# Tuning an antibody Fv against a LuxR-type helix-turn-helix domain

The target is an HTH luxR-type domain-containing protein from Streptosporangiales. The Fv covers a largely helical surface, with the light chain on a stretch rich in charged residues, CDR-H3 beside a short loop, and CDR-H2 along a later helix and the tail that follows it.

Target sequence: MRVDDPTRMGLSKREAEVMELIATGHSNGEIAQRLFLSEKTVKNHVNRIYAKLGVESRDTAIGRWLGTTRSDDA

Starting Fv: VH: EVQLQQSGAELVRPGASVKLSCTASGFTLTDYQMHWVKQRPEQGLEWIGRIFPKYGSIRYAPKFQDKATITADTSSNTAYLQLSSLTSEDTAVYYCTRADWRTLGAMAYWGQGTTLTVSS VL: DIQMTQTTSSLSASLGDRVTISCRASQDVINFLNWYQQKPDGTVKLLIYYASDLASGVPSRFSGSGSGTDYSLTISNLEQEDIATYFCQQGLQGLATFGGGTKVEIK

Co-folded model of the target and the binder:
């Protein structure tokens, strides 16, 4: 149970790794290759990430993850 | 070729403000995370903050939240660091850097640095 | 706040030595840990990203290792041009924190 890293916004360790790679501009295929996962597994992680962040798009997920001056954890 | 050209050395009085610039060539500044890093004489590197214009994202280290203002001007392809209420503690070299997706967000490109001296 | 600690502020070594520099994060940085080299003239270059990946143009005598909170940079065969200060840096969520640096000098 890996739920108490405050920098992860409620994501698991693996989900945070995937989200970081999304935020740096990687496709699901590139993420799969880097993490030694299938693309299906990455897509499942992405879906769980979106649910946990409360977003429905990749760009919105990136914006939420990176944050702004006042609306984030600052 | 990717280049970051920083503005020239500044000599300023305590209490003033200064605006340092970092002009990008070889890439569109709005597509990248641009960071500012401070280094006081004989000290380590300190992260000031970062702007990512594409996502409207600006973040600061807590220490610099009330000292620094980071902006970008897309028309001139230039990032700026404004420092307010200058003291001798602000005497340092200031670097601008660009993160890169190929290096997973690491600061792959560094400007030459701008020396700021705050002196009475 | 994620804090980065390099407990060794300077070290002396001989040419040809194997040098290892340690870096500890206050929490798991999930391999988003980078290493930079700053030469005496102030020039900064990225050496290692994602804990162990070599940046373009960096000699293979440099390597990175570690996971979780504990990371290391190794120079397998110290050369004169490797006299520099080395900084680790965590990069989660588009934030950054540098370690205090480790200065490498010739004995």
């Amino acid at each position: 149970m890996r739920v108490d890293d405050p920098t992860r916004m409620g994501l698991s360790k693996r989900e945070a790794e995937v989200m970081e790679l999304i935020a740096t501009g990687h496709s699901n295929g590139e993420i799969a290759q880097r993490l030694f996962l299938s693309e299906k597994t990455v897509k499942n992680h992405v879906n769980r990430i979106y649910a946990k962040l409360g977003v429905e798009s990749r760009d919105t997920a990136i914006g939420r993850w990176l944050g702004t001056t006042r609306s984030d954890d600052a | 070729e990717v280049q970051l050209q920083q503005s020239g050395a500044e000599l300023v009085r305590p209490g003033a403000s200064v605006k340092l610039s970092c002009t990008a060539s070889g890439f569109t500044l709005t597509d990248y995370q641009m960071h500012w890093v401070k280094q006081r004489p004989e000290q380590g590197l300190e992260w000031i903050g970062r702007i990512f214009p594409k996502y409207g994202s600006i973040r600061y280290a807590p220490k610099f939240q009330d000292k620094a203002t980071i902006t970008a001007d897309t028309s001139s392809n230039t990032a700026y660091l404004q420092l307010s209420s200058l003291t001798s503690e602000d005497t340092a070299v200031y670097y601008c850097t660009r993160a890169d997706w190929r290096t997973l967000g690491a600061m792959a490109y560094w400007g030459q640095g701008t020396t700021l001296t705050v002196s009475s | 706040d994620i804090q980065m600690t390099q407990t060794t502020s300077s070290l002396s070594a001989s040419l040809g030595d194997r040098v290892t520099i340690s870096c500890r994060a206050s929490q798991d940085v999930i391999n988003f840990l980078n290493w930079y080299q700053q030469k005496p003239d102030g020039t900064v270059k990225l050496l290692i990203y994602y804990a162990s990946d070599l940046a373009s143009g960096v000699p293979s005598r440099f390597s990175g290792s570690g996971s979780g909170t504990d990371y290391s940079l190794t120079i397998s065969n110290l050369e004169q041009e490797d006299i520099a200060t080395y900084f680790c840096q965590q990069g989660l969520q588009g934030l950054a924190t540098f370690g205090g640096g480790t200065k490498v000098e010739i004995k």

All structures and binding effects described here are computed, not measured. Binder residues carry H: for the heavy chain or L: for the light chain, while target residues have no prefix. Numbering is sequential along each chain and follows no antibody scheme. Each variant is built on the running best and compared with it.

## CDR-H2 along the D59–T69 stretch

H:G56D with H:S57Y leaves predicted binding about the same. H:G56 only grazes T68, and the aspartate finds no steady partner. The tyrosine trades the serine's hydrogen bond to the G67 backbone for one to the D59 backbone, and packs on I62 and G63. Packing on I62 and L66 grows elsewhere but is lost on L21, H26 and R34, so the changes may cancel. The starting design stays.

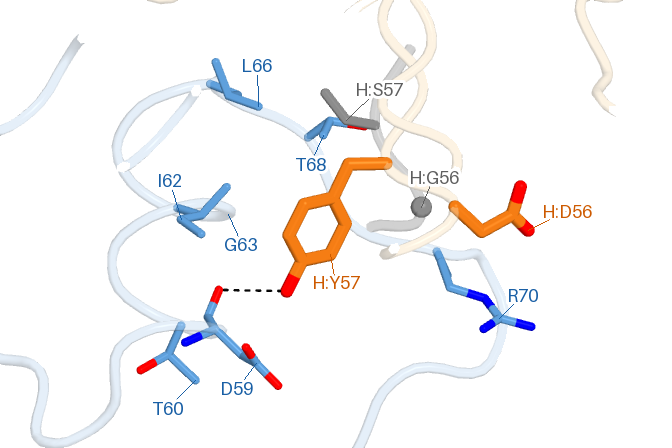
H:S57Y and H:G56D near D59, I62, G63 and T68, with old side chains in gray, new ones in orange and target residues in blue. Throughout, dashed lines are the polar contacts of just the one model drawn; the text follows the consensus of the predictions, so the two can differ.

With H:Y55W and L:D28Q, predicted binding is far weaker. H:Y55 ordinarily rests on D59 and I62, and L:D28 forms a salt bridge with K13. The variant yields no reliable bound structure, so neither the larger ring nor the missing charge can be singled out.

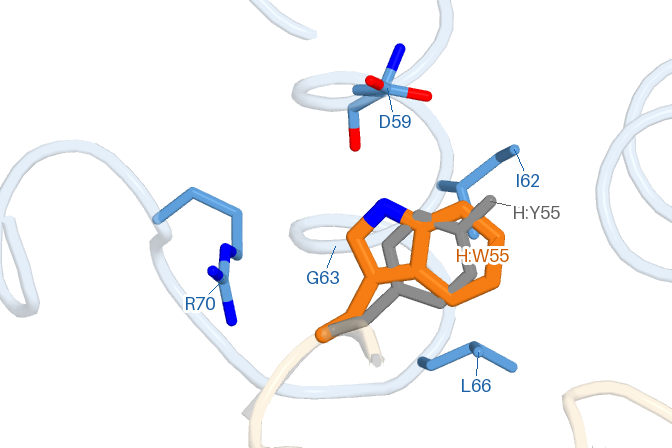
H:Y55W beside D59, I62, G63 and L66.

H:F52L makes little difference to predicted binding and is not kept. The phenylalanine lies against L66, which the smaller leucine hardly reaches, while L:Q93 gains packing on T7. This aromatic contact appears dispensable, at least on its own.

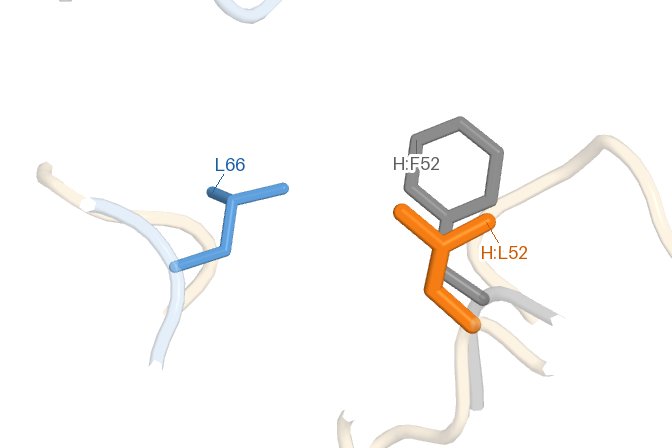
H:F52L next to L66.

Pairing H:I58E with L:D28H gives weaker predicted binding. H:I58 hydrogen-bonds to T69 through its backbone, whereas the glutamate only brushes G67 and T69. The histidine gives up the K13 salt bridge and makes little contact. Either loss could explain the result.

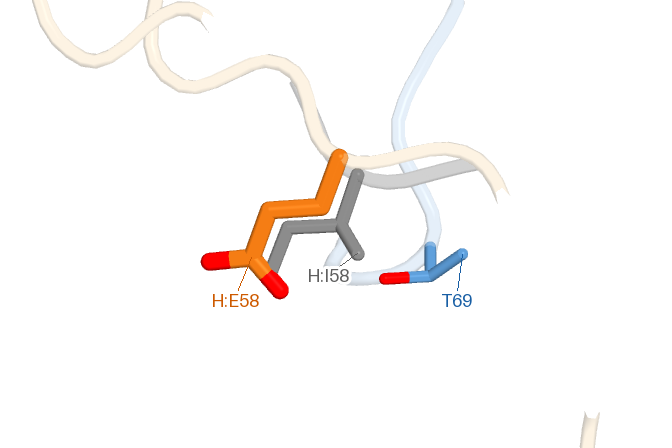
H:I58E next to T69.

## CDR-L3 around E20 and W65, and its neighbors

For L:Q27T with L:Q93R, predicted binding is stronger. L:Q27 and its replacement both just skim D5. The arginine preserves the glutamine's packing on W65 and its hydrogen bonds, one from its own backbone to E20 and one to the W65 backbone, and adds packing on M9. Its longer reach plausibly helps, although the pair is not separated. Both mutations enter the running best.

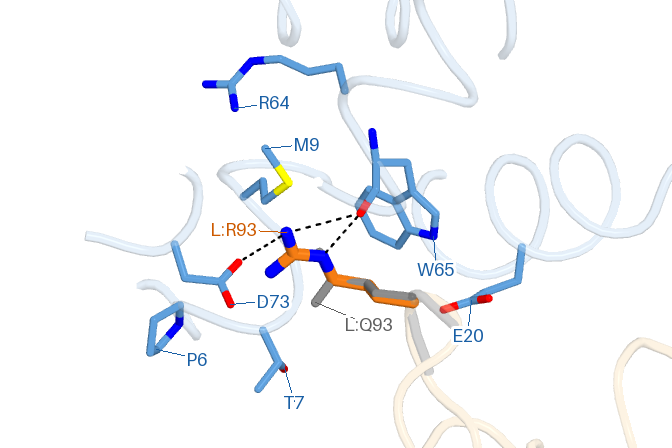
L:Q93R among M9, E20 and W65.

H:Y55W with L:G94Q makes predicted binding far weaker. H:Y55 packs on D59 and I62 and L:G94 lightly touches L66, but no dependable placement emerges for their replacements. Two such outcomes now share H:Y55W, which casts suspicion on the tryptophan without isolating it.

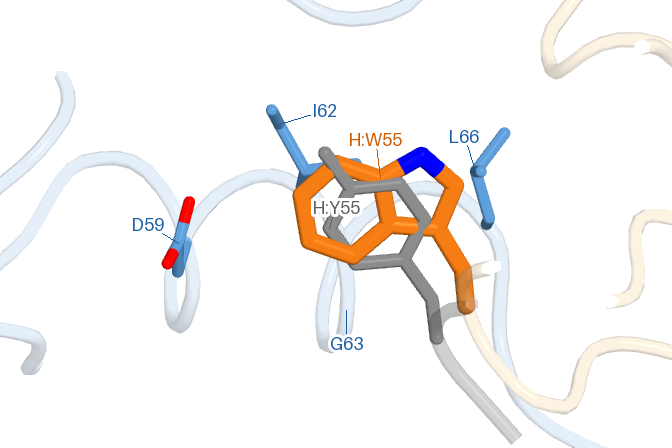
H:Y55W with D59, I62, G63 and L66.

Combining L:L92M and L:R93F leads to far weaker predicted binding. The mutations replace the leucine that packs on E20 and the arginine that engages M9, E20 and W65. Phenylalanine has no side-chain hydrogen-bond donor, a possible cost, but the modelled complex is too uncertain to show the cause.

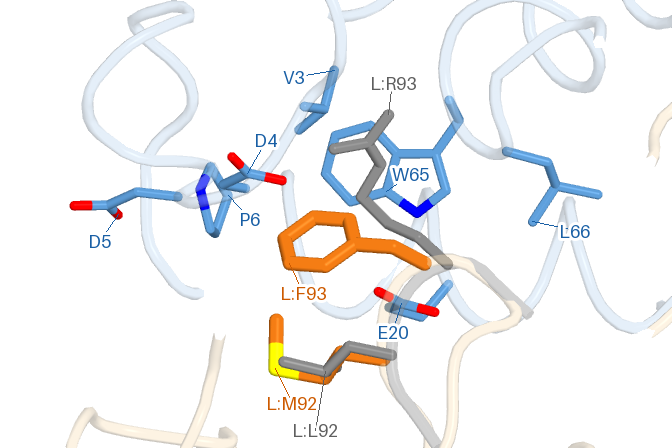
L:R93F and L:L92M near P6, E20 and W65.

L:L92S alone gives weaker predicted binding. The serine hydrogen-bonds to E20 where the leucine packed against it, and H:R50 loses its hydrogen bond to the L66 backbone. A polar partner might seem natural for a glutamate, yet covering its side chain appears to be worth more here.

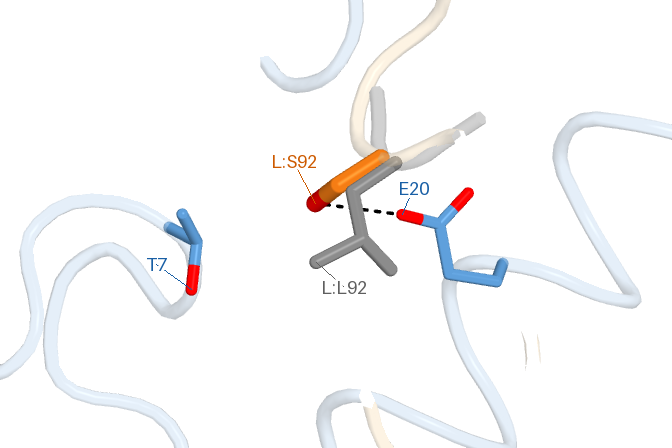
L:L92S beside T7 and E20.

## CDR-H3 at the H26 loop, with CDR-L3

When H:L104V joins L:L92F, predicted binding is stronger. The valine packs on H26 in place of the leucine's L21 and R34. The phenylalanine keeps the contact with E20 and extends to W65, and H:W101 gains packing on E30. Meanwhile, the H:R50 hydrogen bond to L66, an L:D28 salt bridge with R8 and L:I30 packing on A16 drop out. The ring's wider coverage is an attractive explanation, but neither mutation is tested alone. Both are carried forward.

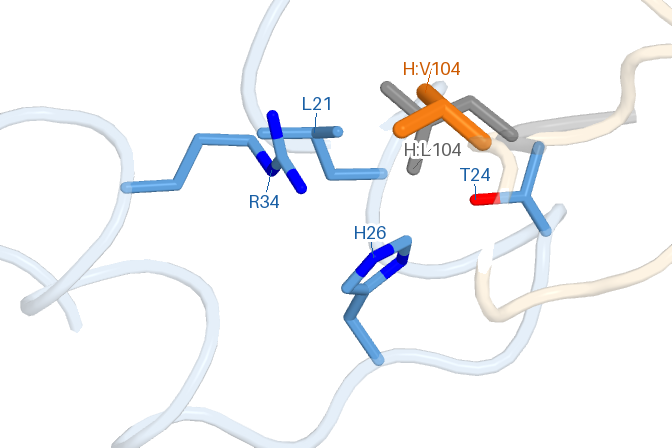
H:L104V among L21, T24, H26 and R34.

H:W101K results in stronger predicted binding. The tryptophan packs on G25 and E30, with a backbone hydrogen bond to H26. The lysine retains that bond, packs on G25 and H26, and forms a salt bridge with E30. Its long chain seems to supply enough packing while its charged tip complements the glutamate. This variant becomes the running best.

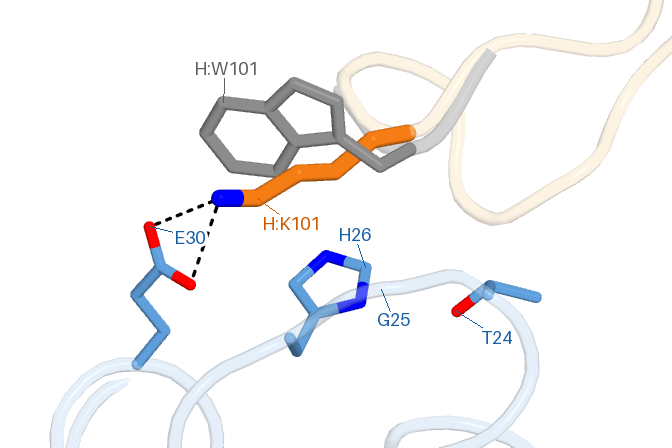
H:W101K beside G25, H26 and E30.

## Where CDR-H2 and CDR-L3 meet W65 and L66

With H:R59W and L:R93L, predicted binding is weaker. The tryptophan packs on R2 and forfeits the arginine's hydrogen bond to the L66 backbone. The leucine still contacts E20 and W65 and picks up R2 and P6, but loses M9 and the hydrogen bond to W65. L:F92 also slips off W65. Although H:R50 regains its hold on L66, the new contacts apparently fall short of replacing what the two arginines provide.

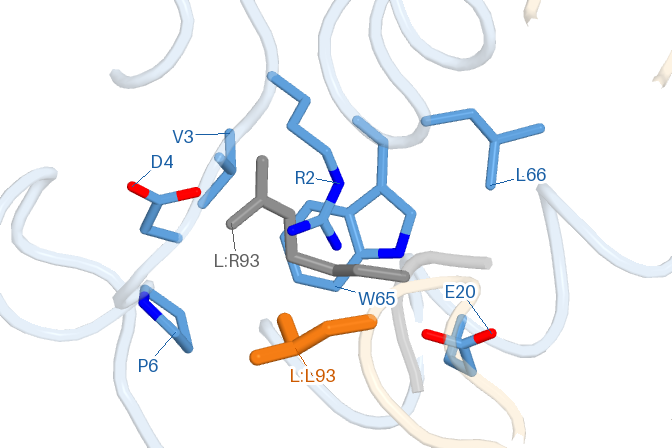
L:R93L near R2, P6, E20 and W65.

H:S57L plus L:F92N also comes out weaker in predicted binding. The leucine packs on G63 and L66 instead of hydrogen-bonding to G67. The asparagine offers a hydrogen bond to E20 in place of a ring that, in the running best, spans T7, A16, E20 and W65. Elsewhere, H:K101 loses its bond to H26, while H:R50 and L:I30 recover contacts. The result echoes L:L92S, though H:S57L may contribute.

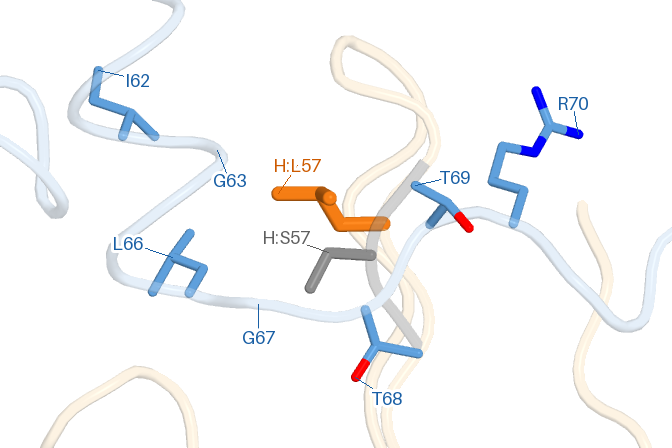
H:S57L near G63, L66 and G67.

## CDR-L1 from D5 to L21

Predicted binding is essentially unchanged by L:T27I. In the running best the threonine hydrogen-bonds to D5, and the isoleucine packs on P6 instead. This edge position seems to accept either kind of contact, and the threonine stays.

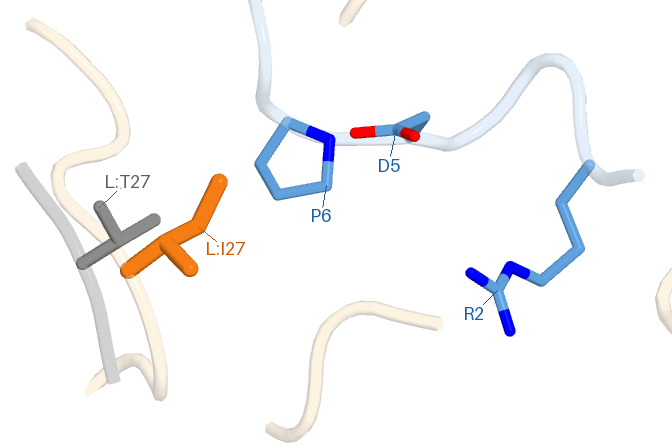
L:T27I beside D5 and P6.

L:F32E makes predicted binding weaker. The phenylalanine lies across E17, E20 and L21, while the glutamate packs only on E20 and brings a second negative charge close to it. Lost coverage and repulsion probably both count.

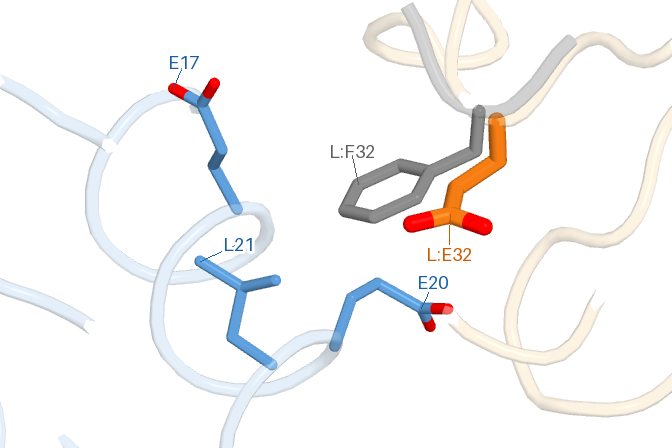
L:F32E facing E17, E20 and L21.

For H:S57G with L:I30V, the prediction is weaker binding. The valine keeps the isoleucine's contacts with K13 and E17. The glycine loses the hydrogen bond to G67 and scarcely meets T68, though H:R50 bonds to L66 again. Losing the serine's bond or loosening the loop may matter, but so may trimming the isoleucine.

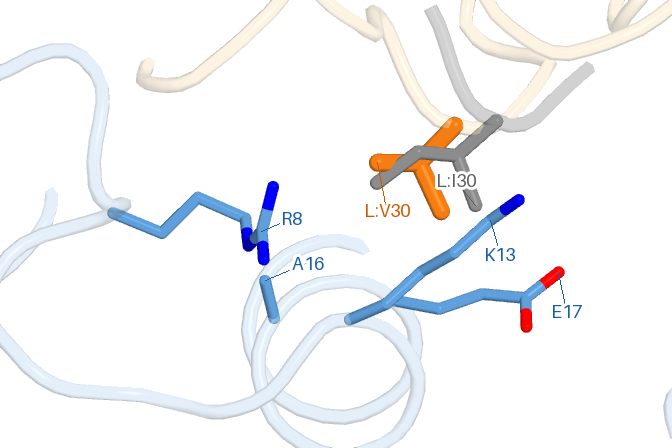
L:I30V against K13, A16 and E17.

L:I30W together with L:G91Y yields weaker predicted binding. The tryptophan spreads over R8, S12, K13 and A16 but leaves E17. The tyrosine, like the glycine before it, hardly contacts E20, and H:V104 gains packing on L21. The contacts do not explain the decline, and extra bulk is no guarantee of a better fit.

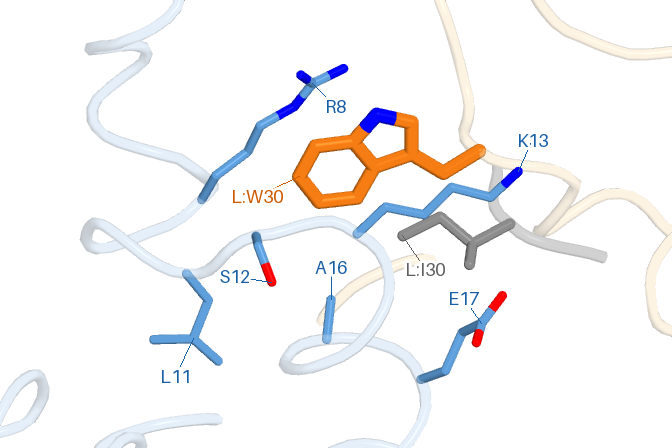
L:I30W near R8, S12, K13, A16 and E17.

## The whole interface

The best design carries H:W101K, H:L104V, L:Q27T, L:L92F and L:Q93R. Its predicted binding is far stronger than that of the starting Fv, and its interface is modelled with confidence.

Final Fv: VH: EVQLQQSGAELVRPGASVKLSCTASGFTLTDYQMHWVKQRPEQGLEWIGRIFPKYGSIRYAPKFQDKATITADTSSNTAYLQLSSLTSEDTAVYYCTRADKRTVGAMAYWGQGTTLTVSS VL: DIQMTQTTSSLSASLGDRVTISCRASTDVINFLNWYQQKPDGTVKLLIYYASDLASGVPSRFSGSGSGTDYSLTISNLEQEDIATYFCQQGFRGLATFGGGTKVEIK

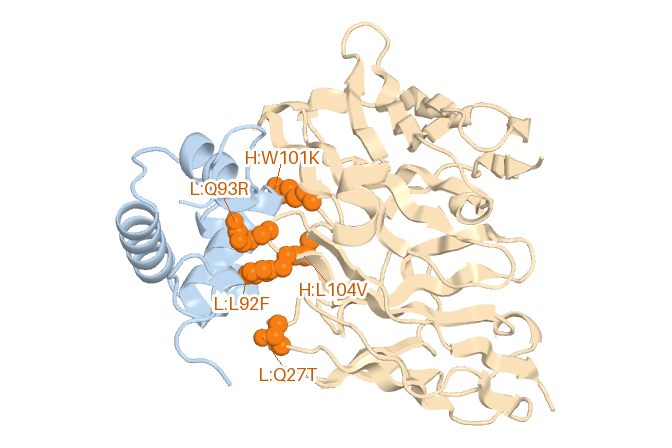
The final complex, with the target in pale blue, the binder in pale orange and side chains that differ from the start as orange spheres.

The predictions favor broad side chains over the target's E20. L:F32 covers E17, E20 and L21, and L:F92 reaches from E20 to W65. Beside them, the long, hydrogen-bonding L:R93 engages M9 and W65, while the mid-sized hydrophobic L:I30 rests on K13 and E17.

Around this center, they favor complementary charges. Lysine at H:101, facing E30, is the one gain traced to a single mutation. L:D28 pairs with R8 and K13, and L:D53, which is never varied, pairs with R34. On the heavy-chain side, the favored design has H:V104 on H26, H:Y55 on D59, I62 and G63, and hydrogen-bond donors at H:57 and H:59 for the backbone of G67 and L66. There is some latitude at H:52 and L:27.

The predictions argue most directly against an acid at L:32 and a small polar residue at L:92. On the less certain evidence of paired mutations, they also disfavor tryptophan at H:55, removing the charge at L:28, replacing H:R59 or L:R93 with hydrophobic residues, and adding bulk at L:30 and L:91.